# Antibody substitutions against an ABM domain-containing protein

The target, an ABM domain-containing protein (residues unprefixed): MSVALMWEARAEAGRGPELLDWARAQALEPPPVRRETFRAPQDRVLVITWWDAPYEAEVPELPAPPPELVSRPPHRWRFEPAD

The starting Fv (heavy chain H: and light chain L:, each numbered sequentially): VH: DVQLQESGPSLVKPSQTLSLTCSVTGDSIRIGAWSWIRKFPGNRLEYMGYVTKYGRTRYNPSLKSRISITRDTSKNQYYLDLNSVTTEDTATYYCANASGDYWGQGTLVTVSA VL: DIVLTQSPATLSVTPGNSVSLSCRASQSVRSFLHWYQQKSHESPRLLIKYASFRASGIPSRFRGRGRGTRFRLSINSVETEDFGMYFCQQIGKFPYTFGGGTKLEIK

Predicted structure:
Amino acid sequence: MSVALMWEARAEAGRGPELLDWARAQALEPPPVRRETFRAPQDRVLVITWWDAPYEAEVPELPAPPPELVSRPPHRWRFEPAD
Amino acid sequence: DVQLQESGPSLVKPSQTLSLTCSVTGDSIRIGAWSWIRKFPGNRLEYMGYVTKYGRTRYNPSLKSRISITRDTSKNQYYLDLNSVTTEDTATYYCANASGDYWGQGTLVTVSA
Amino acid sequence: DIVLTQSPATLSVTPGNSVSLSCRASQSVRSFLHWYQQKSHESPRLLIKYASFRASGIPSRFRGRGRGTRFRLSINSVETEDFGMYFCQQIGKFPYTFGGGTKLEIK
């Protein structure tokens, strides 16, 4: 039984590397089963976390970044593994 | 099947370093988080700390700077070092994954003067 | 540290009857609480995760409930294999403390 959480944010122009470093530094308590961090064009950062928990379970989430670092609030979604 | 197994000495003298190994099979320690827990005489459990991806650690403040948890992903092993032990460190030591689904069998470590 | 108080310390039950074990936290842990069973000379076995979700392979007679500071583990129609120690663990605030345990024994 597992749930994946997507956290995606966009930095202010040219600050993608700083957002990436900030995202990597954020602790999750308790730690997830798996955590992967990605970067993408247009200063975007994606973090996916996997949890050994049902889809509806309350699990830790990354916080919103410092407002001055991002151009918008982060996008957050839940996913159930299909495979 | 995921399996964890503790190994190390069963007897340690006071002031020495207690060193234990957790060998993991059936899953990679490169992902997730991996912890050490101990059970004192009298059924008291204490969460000691964990290590995660990239070697990030968190330690129970009760252990202060005496504790170190490290890993070797090439051997699929992670380790506990507890410095300056006293008889109060006598306990059964367990390794476990962070979600608590898999535990080692436990190893009794006696600290004897 | 968050203190978990389990009650009763010992619970005697005749097989076939149902029981409820209590775990109370000194401050809210939301739903971040697990339940373990530990029999003599064995490692802890995860029963319930996140207050109410049975771990893989756990019989449906085990049921967890609660949120915040008050949690219960119910065992419907206790079987002889259920006797042993039961511990709650909070995972809401590090360090992830355990309760003192409830011993479930045959009446």

All structures and substitution effects here are computed predictions, not measurements.

## CDR-H2 and the surrounding loops

What happens with H:Lys53 to Tyr and H:Ser99 to Gly? The design is predicted to bind much more tightly and becomes the reference. In CDR-H2, H:Tyr53 gives up lysine's salt bridge with Glu36, keeps the hydrogen bond to the Arg35 backbone and packs against Arg34. In CDR-H3, H:Ser99 only grazed Asp52, and glycine makes no lasting contact. An aromatic ring may suit arginine's long side chain, though either substitution could contribute.

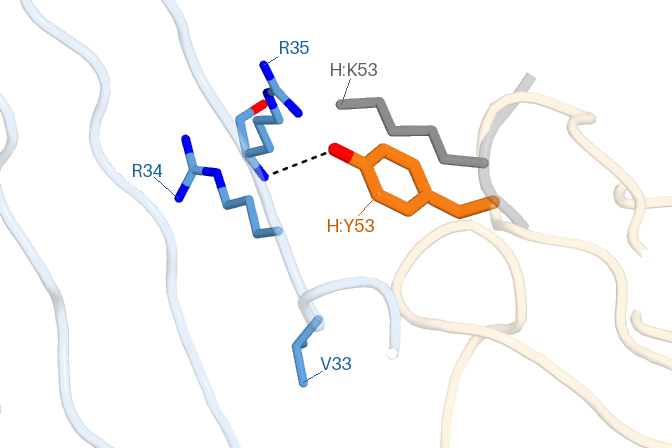
H:Lys53 to Tyr near Val33, Arg34 and Arg35, with the old binder laid onto the new pose (old side chain gray, new orange, target blue). Throughout, dashed lines are the polar contacts of just the one model drawn; some don't hold up in repeat predictions, and the text doesn't count them.

What about H:Ile31 to Val, H:Tyr50 to Ala, L:Tyr50 to Leu and L:Tyr96 to Trp? Together they are predicted to be very damaging. No reliable pose emerges, so only the old contacts offer clues. H:Tyr50 and L:Tyr96 hydrogen-bonded to Glu29 and lay against Pro31 and Pro30, respectively. H:Ile31 touched Val33 and Arg34, while L:Tyr50 covered Ala53, Ala57 and Val59. Removing both hydroxyls that held Glu29 is one plausible cause.

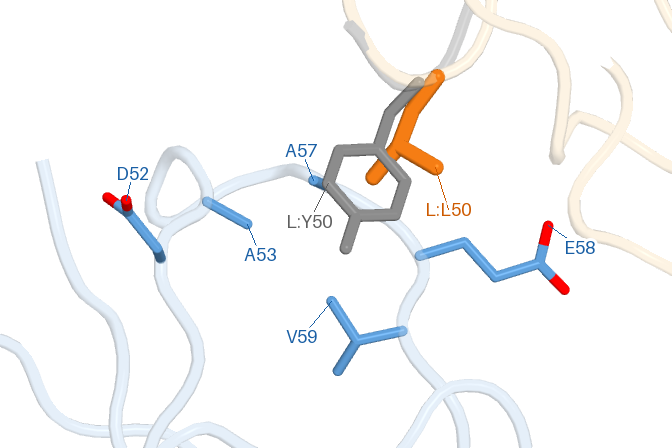
L:Tyr50 to Leu near Asp52, Ala53 and Ala57–Val59, with the variant laid onto the earlier design's pose.

How do H:Thr52 to Leu, H:Arg58 to Lys and L:Phe32 to Tyr fare? Weaker binding is predicted, and the reference stands. H:Leu52 still meets Pro31, and H:Lys58 preserves the salt bridge with Glu29. In CDR-L1, L:Tyr32 keeps the packing on Glu58, Val59 and Pro60 and adds Pro30. These contacts do not explain the decline.

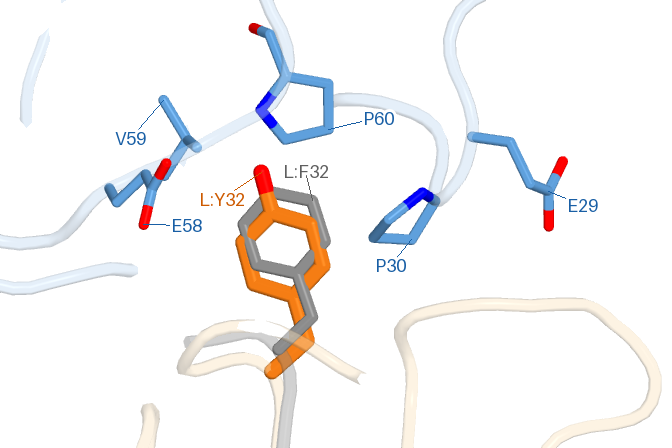
L:Phe32 to Tyr beside Glu29, Pro30 and Glu58–Pro60.

And if L:Phe32 to Tyr comes with H:Tyr54 to Asp and H:Ala98 to Leu? The set is predicted to be tolerated, leaving the reference unchanged. H:Leu98 reaches Pro31 from CDR-H3, L:Tyr32 again adds Pro30, and neither residue at H:54 holds the target steadily. H:Tyr53 gains Val33 but loses its Arg35 hydrogen bond, and H:Ile31 leaves Arg34, so gains and losses may cancel.

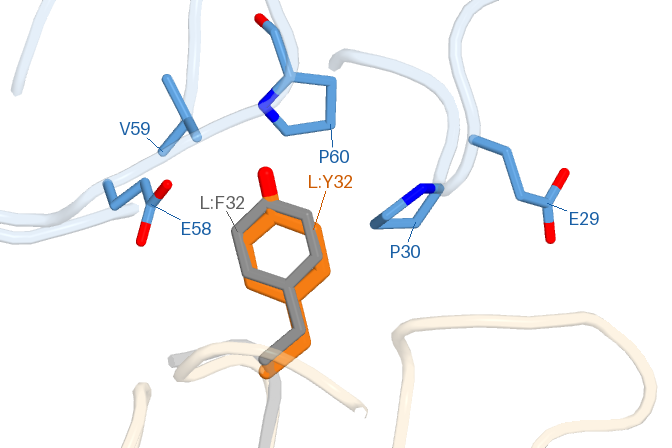
L:Phe32 to Tyr, shown with Pro30 and Glu58–Pro60.

## CDR-L1 and the target's prolines

What follows from H:Ile31 to Met, L:Ser31 to Gly, L:Phe32 to Arg and L:Ile91 to Ser? They are predicted to destabilize the complex greatly. L:Arg32 still touches Pro60, but replaces ring packing on Glu58 and Val59 with hydrogen bonds to their backbone. L:Gly31 bonds to Glu58 through its own backbone, and L:Ser91 meets Pro30. H:Met31 lacks the Val33 contact, and L:Lys49 loses its salt bridge with Asp52. The new polar contacts may be a poor exchange for nonpolar packing.

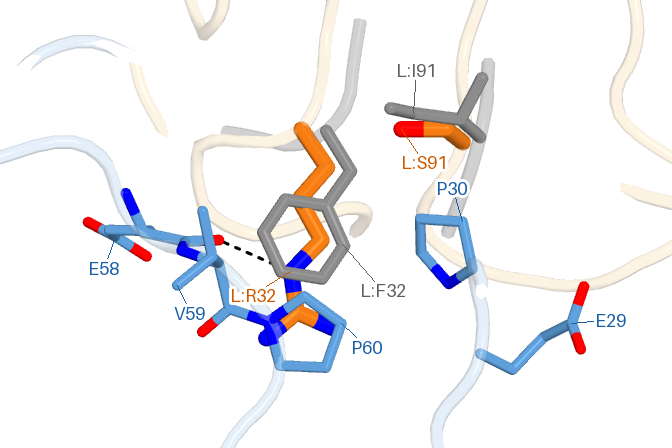
L:Phe32 to Arg and L:Ile91 to Ser near Glu29, Pro30 and Glu58–Pro60.

What do H:Ala33 to Val, H:Thr52 to Leu and H:Ala98 to Leu do together? They are predicted to be advantageous, and all pass into the new reference. In CDR-H1, H:Val33 rests against Pro31, which alanine only brushed. H:Leu52 retains its Pro31 contact, and H:Leu98 skims Pro30 and Pro31. H:Tyr53 trades its hydrogen bond for packing on Pro32 and Arg35. Larger aliphatic side chains plausibly enclose the proline ring better, although H:Leu52's earlier showing suggests that its neighbors matter.

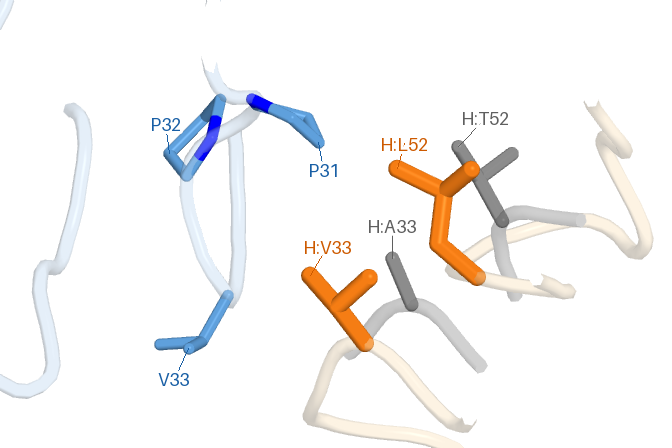
H:Ala33 to Val and H:Thr52 to Leu beside Pro31, Pro32 and Val33.

How does CDR-L1 respond to L:Ser31 to Lys and L:Phe32 to Val? The pair is expected to hurt and is not kept. Serine's hydrogen bond to Glu58 disappears, as does the ring's packing on Pro30 and Glu58–Pro60. Neither replacement holds the target, and L:Arg30 also lets go of Glu58. Valine is probably too short to span this gap, and a positive charge near Glu58 does not guarantee a salt bridge.

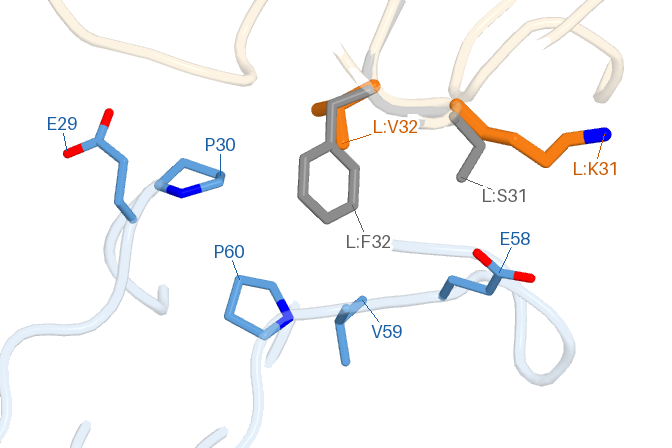
L:Ser31 to Lys and L:Phe32 to Val near Glu29, Pro30 and Glu58–Pro60.

## The Val33–Arg35 strand and its flanks

What comes of H:Gly32 to Tyr, L:Phe32 to Trp and L:Phe94 to Gly? This design is predicted to bind far more weakly. H:Gly32 made a backbone-to-backbone hydrogen bond with Val33, whereas tyrosine merely packs there, and H:Ile31 loses Val33. L:Trp32 keeps the old ring's partners, and L:Gly94 keeps the backbone bond to Glu29. Glycine's small size may be what lets CDR-H1 approach the target strand.

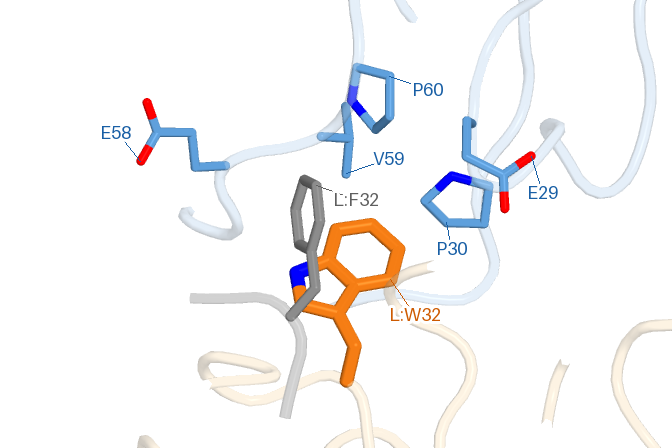
L:Phe32 to Trp beside Glu29, Pro30 and Glu58–Pro60.

What if H:Gly32 to Tyr and L:Phe94 to Gly are joined by H:Tyr53 to Lys? Severe destabilization is predicted, and the reference stays. The pose is too uncertain to read. The design removes the ring that lay along Pro32–Arg35 and repeats two substitutions from the preceding design, casting suspicion on that pair without separating them.

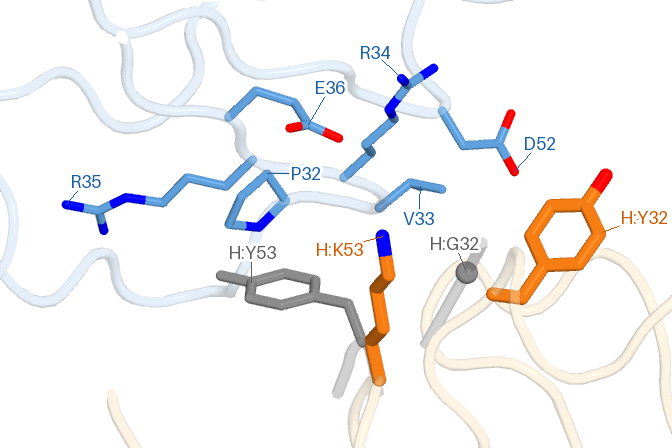
H:Tyr53 to Lys and H:Gly32 to Tyr near Pro32–Glu36 and Asp52.

What is the effect of H:Arg58 to Lys, H:Asp101 to Ser and L:Phe32 to Tyr? Predicted binding hardly changes, so none is adopted. H:Ser101 removes a negative charge close to Asp52, which should ease repulsion, but no net benefit appears. H:Lys58 maintains the Glu29 salt bridge, while L:Tyr32 keeps Pro30, Val59 and Pro60 but slips off Glu58.

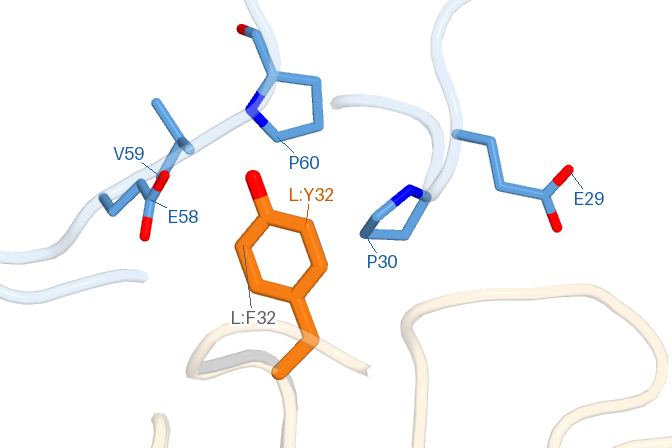
L:Phe32 to Tyr near Glu29, Pro30 and Glu58–Pro60.

How about H:Tyr53 to Arg, H:Tyr54 to His, L:Phe32 to Tyr and L:Phe53 to Ser? They are expected to hurt badly. H:Arg53 bonds to Glu36 and the Arg35 backbone, as the starting lysine did, but abandons the packing along the strand. In CDR-L2, L:Ser53 keeps Pro54 and loses Glu56 and Ala57. H:His54 makes no stable contact, and L:Tyr32 again misses Glu58. The loss of the two well-packed rings at H:53 and L:53 is the likeliest explanation.

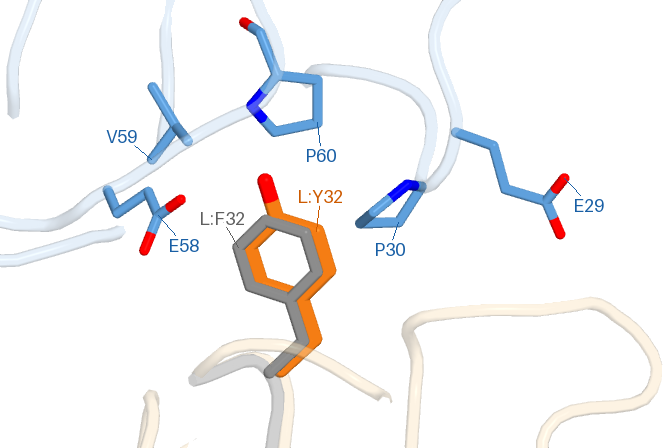
L:Phe32 to Tyr, shown with Pro30 and Glu58–Pro60.

## Around Asp52, Glu29 and Glu58

What results from H:Val33 to Thr, L:Lys49 to Leu and L:Phe94 to Arg? The combination is predicted to be highly damaging. The framework residue L:Lys49 held Asp52 by a salt bridge and a bond to its backbone; leucine can make neither and keeps only the Pro54 contact. The more polar H:Thr33 loosens on Pro31. L:Arg94 gains a salt bridge with Glu29 as H:Arg58 loses its own, so that gain may be only an exchange.

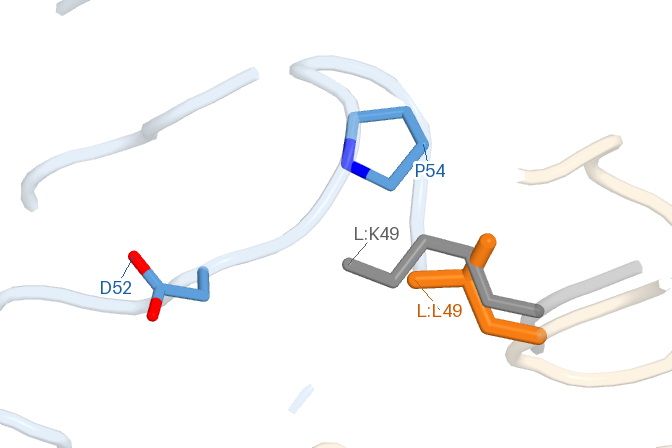
L:Lys49 to Leu beside Asp52 and Pro54.

What do H:Arg58 to Lys and L:Phe32 to Tyr do by themselves? The pair is predicted to be tolerated, and the reference holds. The Glu29 salt bridge survives, though L:Tyr32 and L:Ser31 both lose Glu58. The same pair plus H:Ser101 was also neutral, suggesting that serine adds little in this setting.

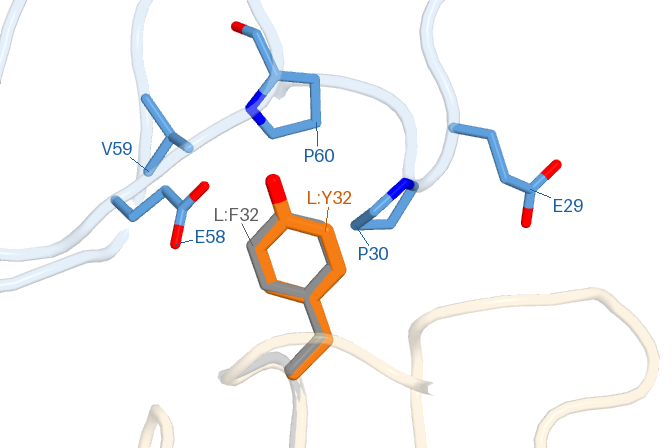
L:Phe32 to Tyr beside Glu29, Pro30 and Glu58–Pro60.

What happens with H:Tyr54 to Asp, H:Asp101 to Ser, L:Phe32 to Tyr and L:Tyr50 to Met? They are predicted to stabilize the complex, and this design becomes the reference. L:Tyr32 retains the old ring's partners, H:Ser101 removes the like charge near Asp52, and H:Asp54 makes no lasting contact. In CDR-L2, L:Met50 keeps Ala57 but releases Ala53, while H:Leu98 settles onto Pro31. Only the methionine has not appeared in a neutral design, but it is never tested alone, and the contacts leave the gain largely unexplained.

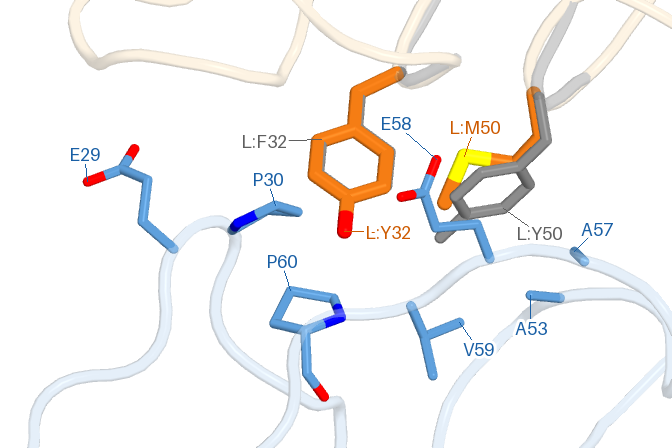
L:Phe32 to Tyr and L:Tyr50 to Met near Pro30, Ala53 and Ala57–Pro60.

How do H:Val33 to Ala, L:Ile91 to Trp and L:Phe94 to Tyr fare? Much weaker binding is predicted. H:Ala33 only brushes Pro31. In CDR-L3, L:Trp91 still meets Pro30, and L:Tyr94 packs against Glu29 in place of the backbone bond. Elsewhere, H:Asn97 loses its hydrogen bond to Asp52 and H:Ile31 leaves Val33. Less bulk on one side of the prolines and more on the other may shift the whole fit.

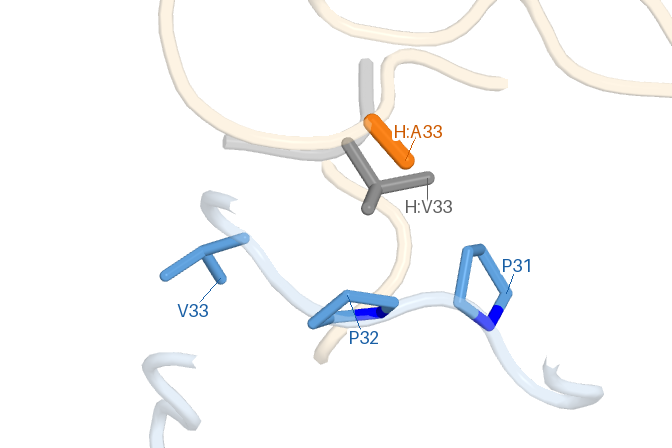
H:Val33 to Ala beside Pro31, Pro32 and Val33.

## What the predictions favor

The best design, predicted to bind far more tightly than the start, is the reference that introduced L:Met50: VH: DVQLQESGPSLVKPSQTLSLTCSVTGDSIRIGVWSWIRKFPGNRLEYMGYVLYDGRTRYNPSLKSRISITRDTSKNQYYLDLNSVTTEDTATYYCANLGGSYWGQGTLVTVSA VL: DIVLTQSPATLSVTPGNSVSLSCRASQSVRSYLHWYQQKSHESPRLLIKMASFRASGIPSRFRGRGRGTRFRLSINSVETEDFGMYFCQQIGKFPYTFGGGTKLEIK

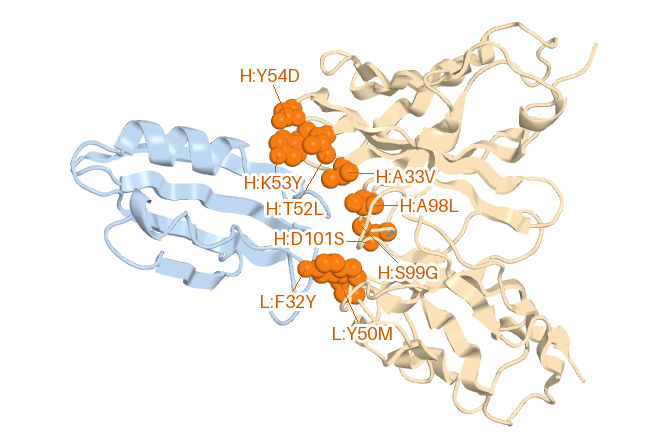
The final complex, with the target pale blue, the binder pale orange and side chains that differ from the start as orange spheres.

Most substitutions came in groups, so these preferences are inferences. The predictions favor a nonpolar surround for the target's prolines: H:Val33, H:Tyr50, H:Leu52 and H:Leu98 around Pro31, and L:Ile91 and L:Tyr96 against Pro30. Along the Val33–Arg34 strand, they favor glycine at H:32 for backbone pairing and tyrosine at H:53 for packing.

On the light chain, Phe or Tyr at L:32 spans Pro30 and Glu58–Pro60, and L:Phe53 covers Pro54, Glu56 and Ala57, with L:Met50 alongside. The target's acidic residues are met by positive charges and hydrogen-bond donors: Arg or Lys at H:58 and L:Tyr96 for Glu29, L:Lys49 and H:Asn97 for Asp52, and L:Arg30, L:Ser31 and L:Arg67 for Glu58.

The modelled results argue against bulk at H:32, a smaller or more polar residue at H:33, replacing the rings at H:53, L:32 or L:53 with charged or small side chains, and removing the partners of Glu29 or Asp52.